The target is the ribonuclease VapC from an Alphaproteobacteria bacterium, and the binder is a nanobody.

Target sequence: MNGGTVIVIDASVAVKWVLDEEGSEAAFALRAQQLAAPELWFVEAASALWSTASRRQISAPEAEERLKLLRSSPVQSLPILDDLASALRIANELRHPIYNCLYIAAALRLDTEVITADRRFVVACKDHRTFKPRVKLLGA

Starting nanobody sequence: QVQLVESGGGLVQPGRSLRLSCAASGYNVSSLNMAWYRQAPGKQRELVASISGGGRTNYADSVKGRFTISRDNGKNTVYLQMNSLKPEDTAVYYCNVPAGNYWGQGTQVTVSS

Here is the predicted structure of the unmutated complex.
Amino acid sequence: MNGGTVIVIDASVAVKWVLDEEGSEAAFALRAQQLAAPELWFVEAASALWSTASRRQISAPEAEERLKLLRSSPVQSLPILDDLASALRIANELRHPIYNCLYIAAALRLDTEVITADRRFVVACKDHRTFKPRVKLLGA
Amino acid sequence: QVQLVESGGGLVQPGRSLRLSCAASGYNVSSLNMAWYRQAPGKQRELVASISGGGRTNYADSVKGRFTISRDNGKNTVYLQMNSLKPEDTAVYYCNVPAGNYWGQGTQVTVSS
Repeated sequence: MNGGTVIVIDASVAVKWVLDEEGSEAAFALRAQQLAAPELWFVEAASALWSTASRRQISAPEAEERLKLLRSSPVQSLPILDDLASALRIANELRHPIYNCLYIAAALRLDTEVITADRRFVVACKDHRTFKPRVKLLGA
Repeated sequence: QVQLVESGGGLVQPGRSLRLSCAASGYNVSSLNMAWYRQAPGKQRELVASISGGGRTNYADSVKGRFTISRDNGKNTVYLQMNSLKPEDTAVYYCNVPAGNYWGQGTQVTVSS
């Protein structure tokens, strides 16, 4: 049974569904789980696609089409404002940009974890007793 | 808009082979990541094999060495060659574009003596 447990992901995971990146099989496996993310994840995914197209690894029309595919993915988009105050408190505690802290705030509220492909995000949480167990590297 | 049709499933004895096909229409999937999943009765759907837009393949440990994923971009089709089939391979097999929520209806593979 796919238990009622939702997992929070960020854009670094989701873009592996649409880009040809090493290690993407762990992201493909997550498609079997119930997934959620703060709505910010769409903006971050669009930025990653824009960057990839800017490096000519895909064309600009391909980047647009791949964003359309991500919009149809079964990721529950979470309203940002519900978690914004918590995210600011977390950002102050970690001395880390609030954007990633939205994901931690959502995971705390949902009593779950964030899976990210961003090693810097994981490292930012490594010494914090509350947040370290909430942020996991994809494939670890 | 993307339509996926799986075929090639059936009832086979252990040790035999099957080749599954996933024909895509409504979208050119030649540069996209594609994957095969399976779901056995009472179990969660699991990743079996994947092929990236650039041709990189990966396999679940349980099928590595026995299954091969490939694609024919001229036919907009992805294949799963399944050799040395075992009873534990019994499942409905689905192909999928991991990016979106596009699944075929699935094709049943039953391996029994």

Every structure described here was modelled, and whether each change helped or hurt binding is a computed prediction that no experiment has checked. Residues are numbered sequentially along each chain, not by an antibody scheme.

The first step carried the mutation R56H, in CDR2 of the nanobody. Arg56 formed a salt bridge with the target's Asp20. Following R56H, the binder was predicted to bind the target less tightly, so the starting design remained the current lead. His56 made no steady contact with the target, and two neighbours, Tyr27 and Ala99, lost packing on Leu69 and Trp17. The likely reason is charge: histidine is mostly neutral at physiological pH and a weaker partner for an acidic residue.

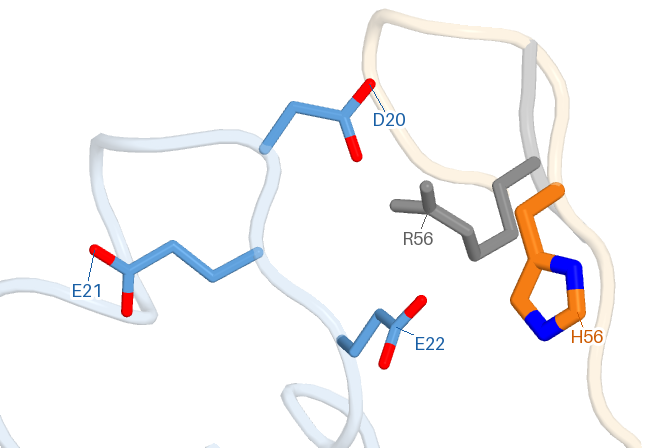
Close-up of R56H, with the old side chain in gray, the new one in orange and the target's Asp20, Glu21 and Glu22 in blue. Dashes in these pictures mark polar contacts in a single prediction; the description keeps to bonds found in a majority of the models.

Next came G100A, in CDR3. Gly100 touched the target through its backbone, which hydrogen-bonded to Arg31. Owing to G100A, the complex was predicted to strengthen, and this design became the current lead. Ala100 kept the same backbone hydrogen bond. Around it, the binder's Arg56 gained a hydrogen bond to the backbone of Glu21, Asn58 gained one to Glu25, and Trp103 packed against Arg31, while Ala99 lost its contact with Val18. Alanine is less flexible than glycine, which may have steadied the loop.

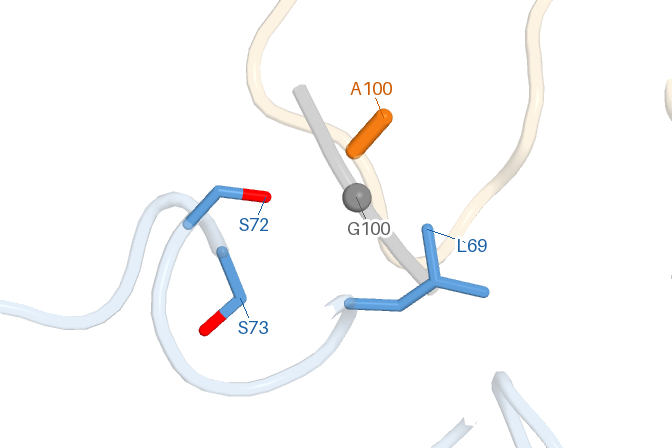
Close-up of G100A beside the target's Leu69, Ser72 and Ser73.

Two mutations arrived together in the following step, S31N in CDR1 and A99Y in CDR3. Ser31 only grazed the target's Arg66, and Ala99 packed on Trp17. The pair was expected to lower affinity for the target by a wide margin, and the current lead stood. Asn31 still made only marginal contact, now with Glu62 as well as Arg66. Tyr99 left Trp17 for Val18 and Leu69 and formed a backbone hydrogen bond with Ser73. Those new contacts don't explain the size of the loss; the bulk of tyrosine in place of alanine is one possible cause, but the two mutations weren't separated here.

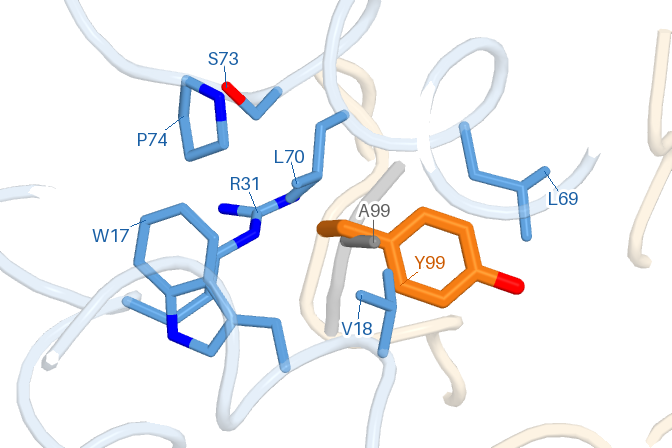
Close-up of A99Y, with the target's Trp17, Val18, Arg31, Leu69, Leu70, Ser73 and Pro74.

L32A in CDR1 and R56T in CDR2 were then combined. Leu32 packed on the target's Leu69, while Arg56 held its salt bridge with Asp20 and a hydrogen bond to the backbone of Glu21. With both changes, the binder was predicted to bind the target far less tightly, and the lead did not move. Neither Ala32 nor Thr56 kept a steady contact, and packing by Tyr37 on Phe28 and by Trp103 on Arg31 also disappeared. The step removed both a greasy contact and a positive charge, so the loss can't be assigned to either alone.

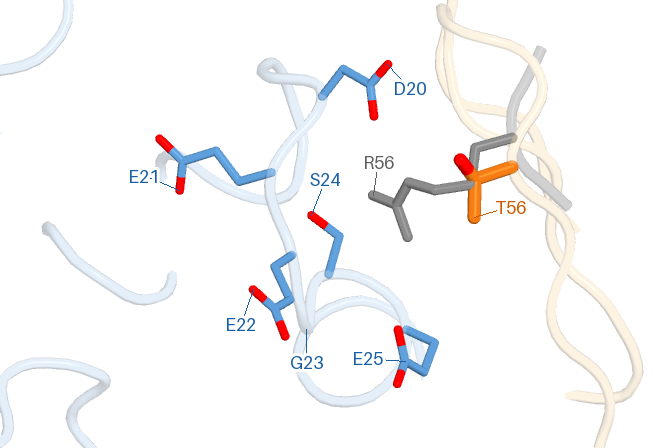
Close-up of R56T near the target's Asp20, Glu21, Glu22, Gly23, Ser24 and Glu25.

Another pair followed: G54K in CDR2 and A99S in CDR3. The backbone of Gly54 hydrogen-bonded to Asp20, and Ala99 packed on Trp17. Owing to these mutations, the complex was predicted to weaken greatly, leaving the current lead in place. Lys54 packed on Asp20 but without the backbone hydrogen bond, and Ser99 touched both Trp17 and Val18. The lost hydrogen bond may have contributed, yet the contacts alone don't account for so large a drop.

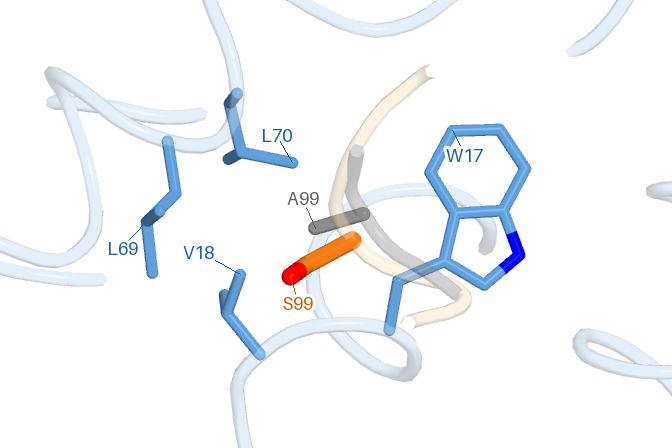
Close-up of A99S with the target's Trp17, Val18, Leu69 and Leu70.

The next step joined N33F in CDR1 to S50G in CDR2. The side chain of Asn33 hydrogen-bonded to the backbone of three target residues, Lys16, Trp17 and Leu19, and packed on Phe28, which Ser50 also touched. The double mutant was expected to have much lower affinity for the target, and the lead was unchanged. The model gave no trustworthy placement for it, so no new contacts can be read. Phenylalanine's side chain cannot hydrogen-bond as asparagine's does, a plausible part of the problem, though S50G may have added to it.

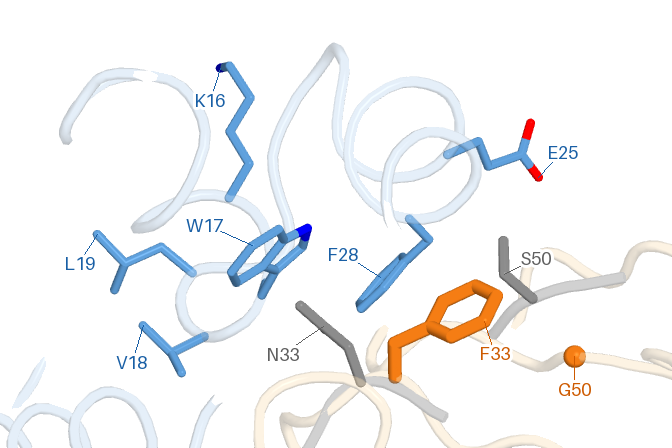
Close-up of N33F and S50G with the target's Lys16, Trp17, Val18, Leu19, Glu25 and Phe28.

G53Y, in CDR2, came alone. Gly53 had no steady contact with the target. Following G53Y, the binder was predicted to bind the target more tightly, and it became the current lead. Tyr53 packed on Leu19, Asp20 and Arg66, and its side chain hydrogen-bonded to the backbone of Asp20. Nearby, Arg56 exchanged its hydrogen bond to Glu21 for packing on Glu21 and Glu22. A large aromatic side chain with a polar hydroxyl probably suited a surface that glycine had left uncovered.

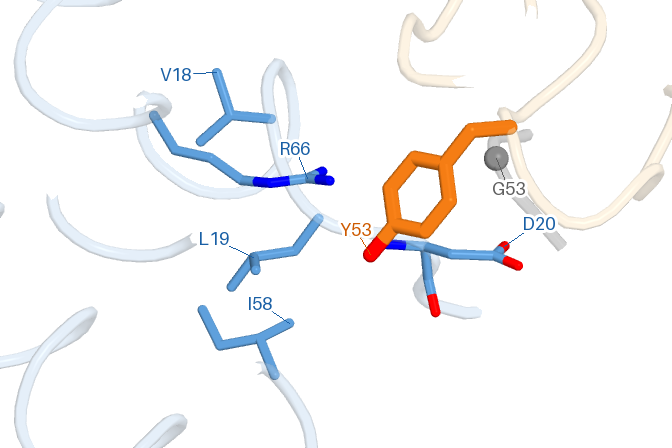
Close-up of G53Y beside the target's Val18, Leu19, Asp20, Ile58 and Arg66.

N33R returned to CDR1, where Asn33 still made its three hydrogen bonds to the target's backbone and packed on Phe28. Owing to N33R, the complex was predicted to weaken severely, and the lead held. Arg33 formed a salt bridge with Glu25 and kept touching Phe28, but the whole binder shifted: Ser31 and Leu32 gained contacts with Arg66, while Tyr37 lost its hold on Phe28 and Arg31. One new charge pair apparently did not repay the lost hydrogen bonds.

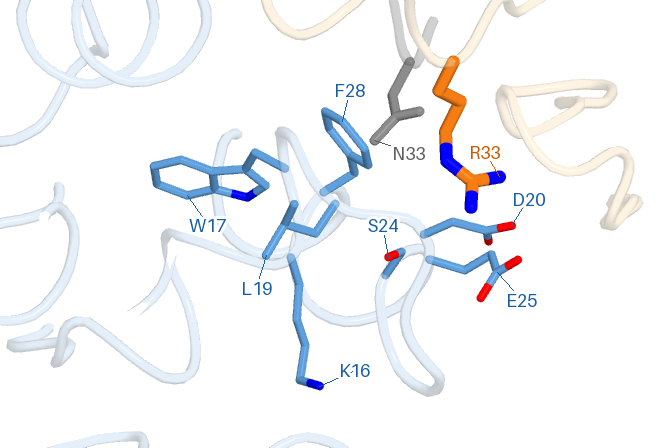
Close-up of N33R with the target's Lys16, Trp17, Leu19, Asp20, Ser24, Glu25 and Phe28.

S31L, also in CDR1, replaced a serine that only brushed Arg66. This mutation was expected to leave affinity for the target about where it was, and the current lead was kept. Leu31 made the same marginal contact with Arg66. A residue at the rim of the interface probably has little to gain or lose from a change of side chain like this one.

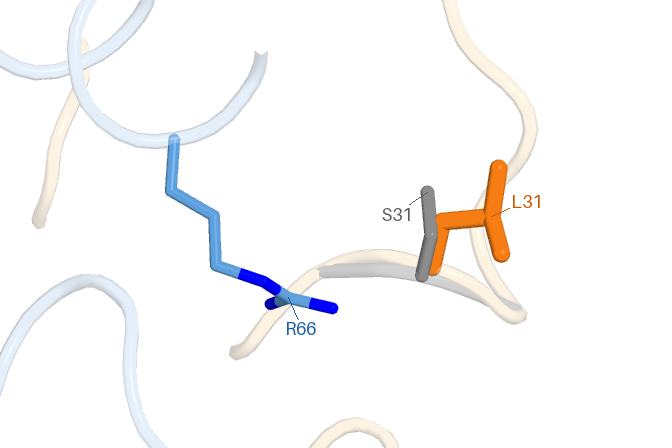
Close-up of S31L beside the target's Arg66.

The following step paired Y27K in CDR1 with A100I in CDR3. Tyr27 made only slight contact with Glu65, and the backbone of Ala100 hydrogen-bonded to Arg31. With both mutations, the binder was predicted to bind the target more tightly, and it became the current lead. Lys27 just reached Leu69, whereas Ile100 packed on Leu69 in place of the backbone hydrogen bond. Pro98 gained packing on Arg31, the backbone of Ala99 bonded to Ser73, and Asn101 turned from Ser72 to the backbone of Arg31; Tyr37 lost its packing on Phe28 and Arg31. Greasy isoleucine against leucine is a sensible source of the gain, but Y27K was never tested apart from it.

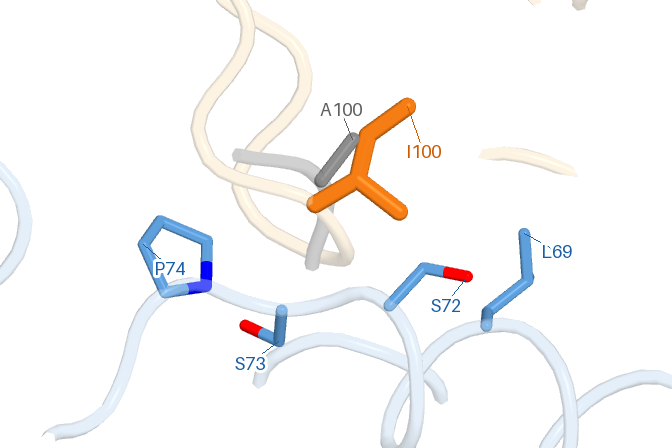
Close-up of A100I with the target's Leu69, Ser72, Ser73 and Pro74.

P98Y changed CDR3 where Pro98 packed on Trp17, Phe28 and Arg31 and its backbone hydrogen-bonded to Arg31. Owing to P98Y, the complex was predicted to weaken markedly, so the lead stayed. Tyr98 kept the backbone hydrogen bond and the packing on Trp17 and Phe28. Tyr37 and Asn96 picked up contacts with Arg31, but Leu47 and Asn58 let go of Glu25, and Arg56 of Glu21. Losing rigid proline may have disturbed the loop, though the contacts only partly explain the scale of the loss.

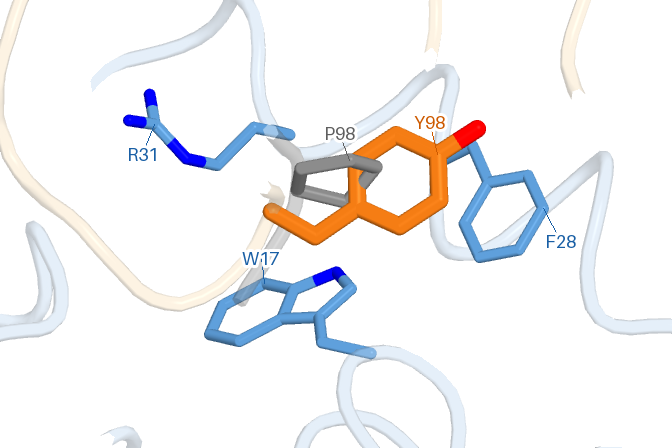
Close-up of P98Y with the target's Trp17, Phe28 and Arg31.

A99L came next, at a CDR3 alanine that packed on Leu69 and whose backbone hydrogen-bonded to Ser73. The mutation was expected to lower affinity for the target sharply, and the current lead remained. No reliable placement emerged for the mutant, so its contacts are unknown. Leucine's extra bulk may simply have lacked room.

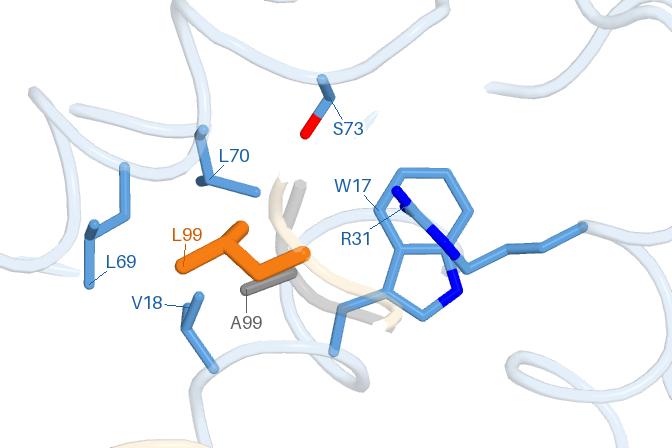
Close-up of A99L with the target's Trp17, Val18, Arg31, Leu69, Leu70 and Ser73.

A99K altered the same alanine, with its contacts to Leu69 and Ser73. Following A99K, the binder was predicted to bind the target far less tightly, and the lead was retained. Again the model settled on no dependable arrangement. Lysine is both long and charged, and either trait could sit badly beside Leu69.

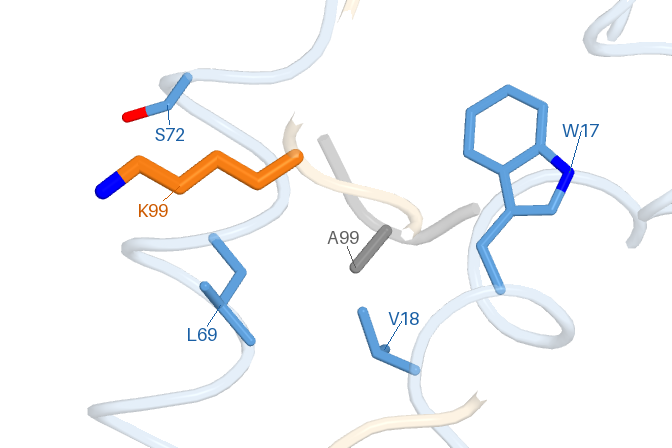
Close-up of A99K, laid onto the earlier design's pose, with the target's Trp17, Val18, Leu69 and Ser72.

N33Y in CDR1 and S50W in CDR2 were then introduced together. Asn33 held the backbone of Lys16, Trp17 and Leu19, and both residues packed on Phe28. Owing to the pair, the complex was predicted to weaken drastically, and the lead was not replaced. The mutant's position could not be modelled with confidence. Two much larger side chains probably crowded this part of the interface, although their effects can't be told apart.

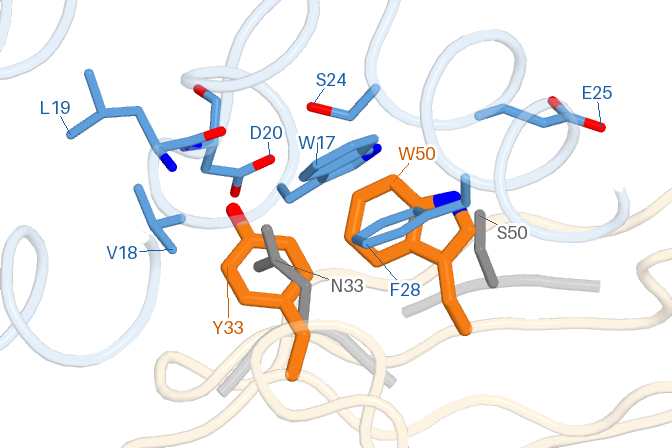
Close-up of N33Y and S50W with the target's Trp17, Val18, Leu19, Asp20, Ser24, Glu25 and Phe28.

R56Y went back to CDR2, where Arg56 now combined its salt bridge to Asp20 with packing on Glu21 and Glu22. The mutation was expected to reduce affinity for the target greatly, so the current lead stood. Tyr56 still packed on all three acidic residues, but the salt bridge was gone, and Ser52 lost its packing on Asp20. Contact without positive charge was evidently a poor substitute in the prediction.

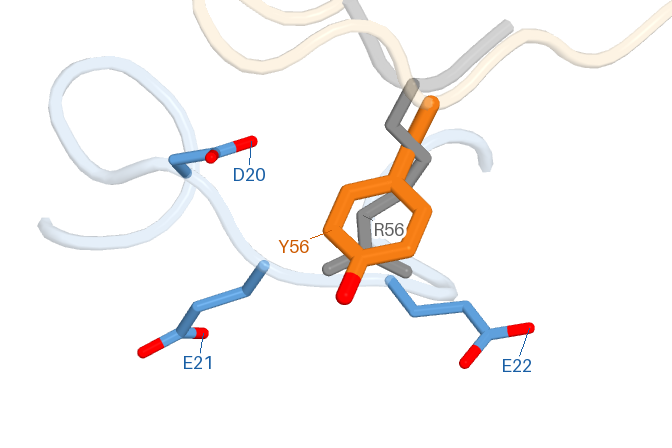
Close-up of R56Y with the target's Asp20, Glu21 and Glu22.

A99I placed a branched side chain where Ala99 packed on Leu69 and bonded through its backbone to Ser73. Following A99I, the binder was predicted to bind the target much less tightly, leaving the lead as it was. No confident placement was obtained here either. Isoleucine is greasy, like its neighbour Leu69, so size looks a likelier obstacle than polarity.

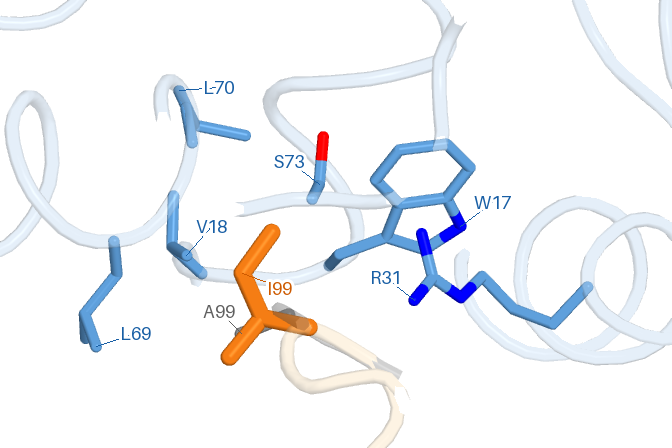
Close-up of A99I with the target's Trp17, Val18, Arg31, Leu69, Leu70 and Ser73.

Y53G took CDR2 back to glycine at a position where Tyr53 packed on Leu19, Asp20 and Arg66 and hydrogen-bonded to the backbone of Asp20. Owing to Y53G, the complex was predicted to weaken substantially, and the lead was kept. Gly53 scarcely met Asp20. Tyr37 and Asn96 gained contacts with Arg31, but Arg56 lost packing on Glu21 and Pro98 on Arg31. The missing aromatic surface and hydrogen bond are the likely cause.

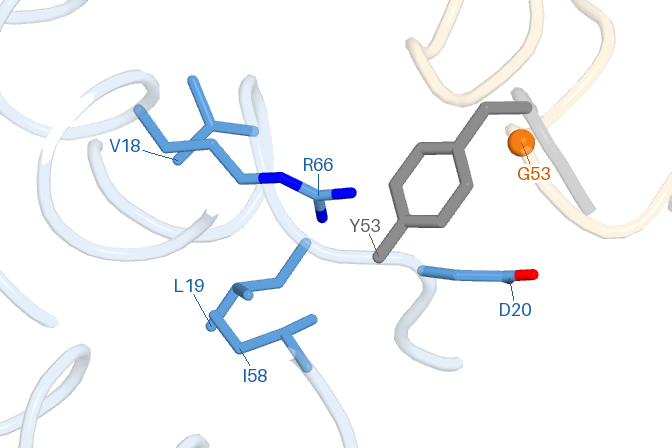
Close-up of Y53G with the target's Val18, Leu19, Asp20, Ile58 and Arg66.

The best design overall was therefore the one that joined Y27K and A100I to the earlier G53Y. It differs from the start by Y27K, G53Y and G100I, and was predicted to bind far more tightly than the starting nanobody.

Best nanobody sequence: QVQLVESGGGLVQPGRSLRLSCAASGKNVSSLNMAWYRQAPGKQRELVASISYGGRTNYADSVKGRFTISRDNGKNTVYLQMNSLKPEDTAVYYCNVPAINYWGQGTQVTVSS

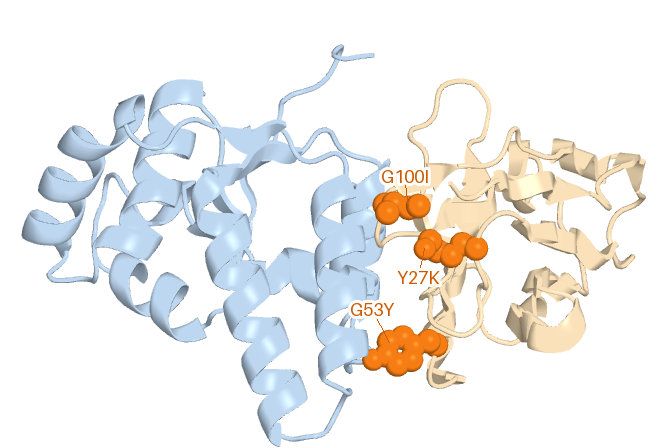
The whole final complex, with the target in pale blue, the binder in pale orange and the side chains that differ from the start as orange spheres.

For this face of VapC, the predictions favor a binder that meets three kinds of surface. The acidic stretch Asp20 to Glu22 calls for a positive charge at position 56: histidine and tyrosine were each predicted to be worse than arginine, and threonine did badly in a pair. Beside it, position 53 wants a large aromatic side chain that can also hydrogen-bond, since tyrosine was predicted to help when added and to be missed when removed. The exposed backbone of Lys16, Trp17 and Leu19 favors asparagine at position 33; arginine failed there alone, and phenylalanine and tyrosine failed in pairs.

In CDR3, position 99 is best kept as alanine. Leucine, isoleucine and lysine each brought large predicted losses, while the evidence against tyrosine and serine is clouded by partner mutations. Proline at 98 is also worth keeping, as tyrosine was predicted to be much worse. Position 100 appears to welcome a greasy side chain against Leu69, with the caution that isoleucine arrived alongside Y27K. Position 31 tolerated leucine and seems to matter little. Changes at 32, 50 and 54 appeared only in failing pairs, so leaving those residues alone is prudent rather than proven. Above all, the predictions warn against giving up the charge at 56 or the hydrogen bonds at 33, and against adding bulk at 99.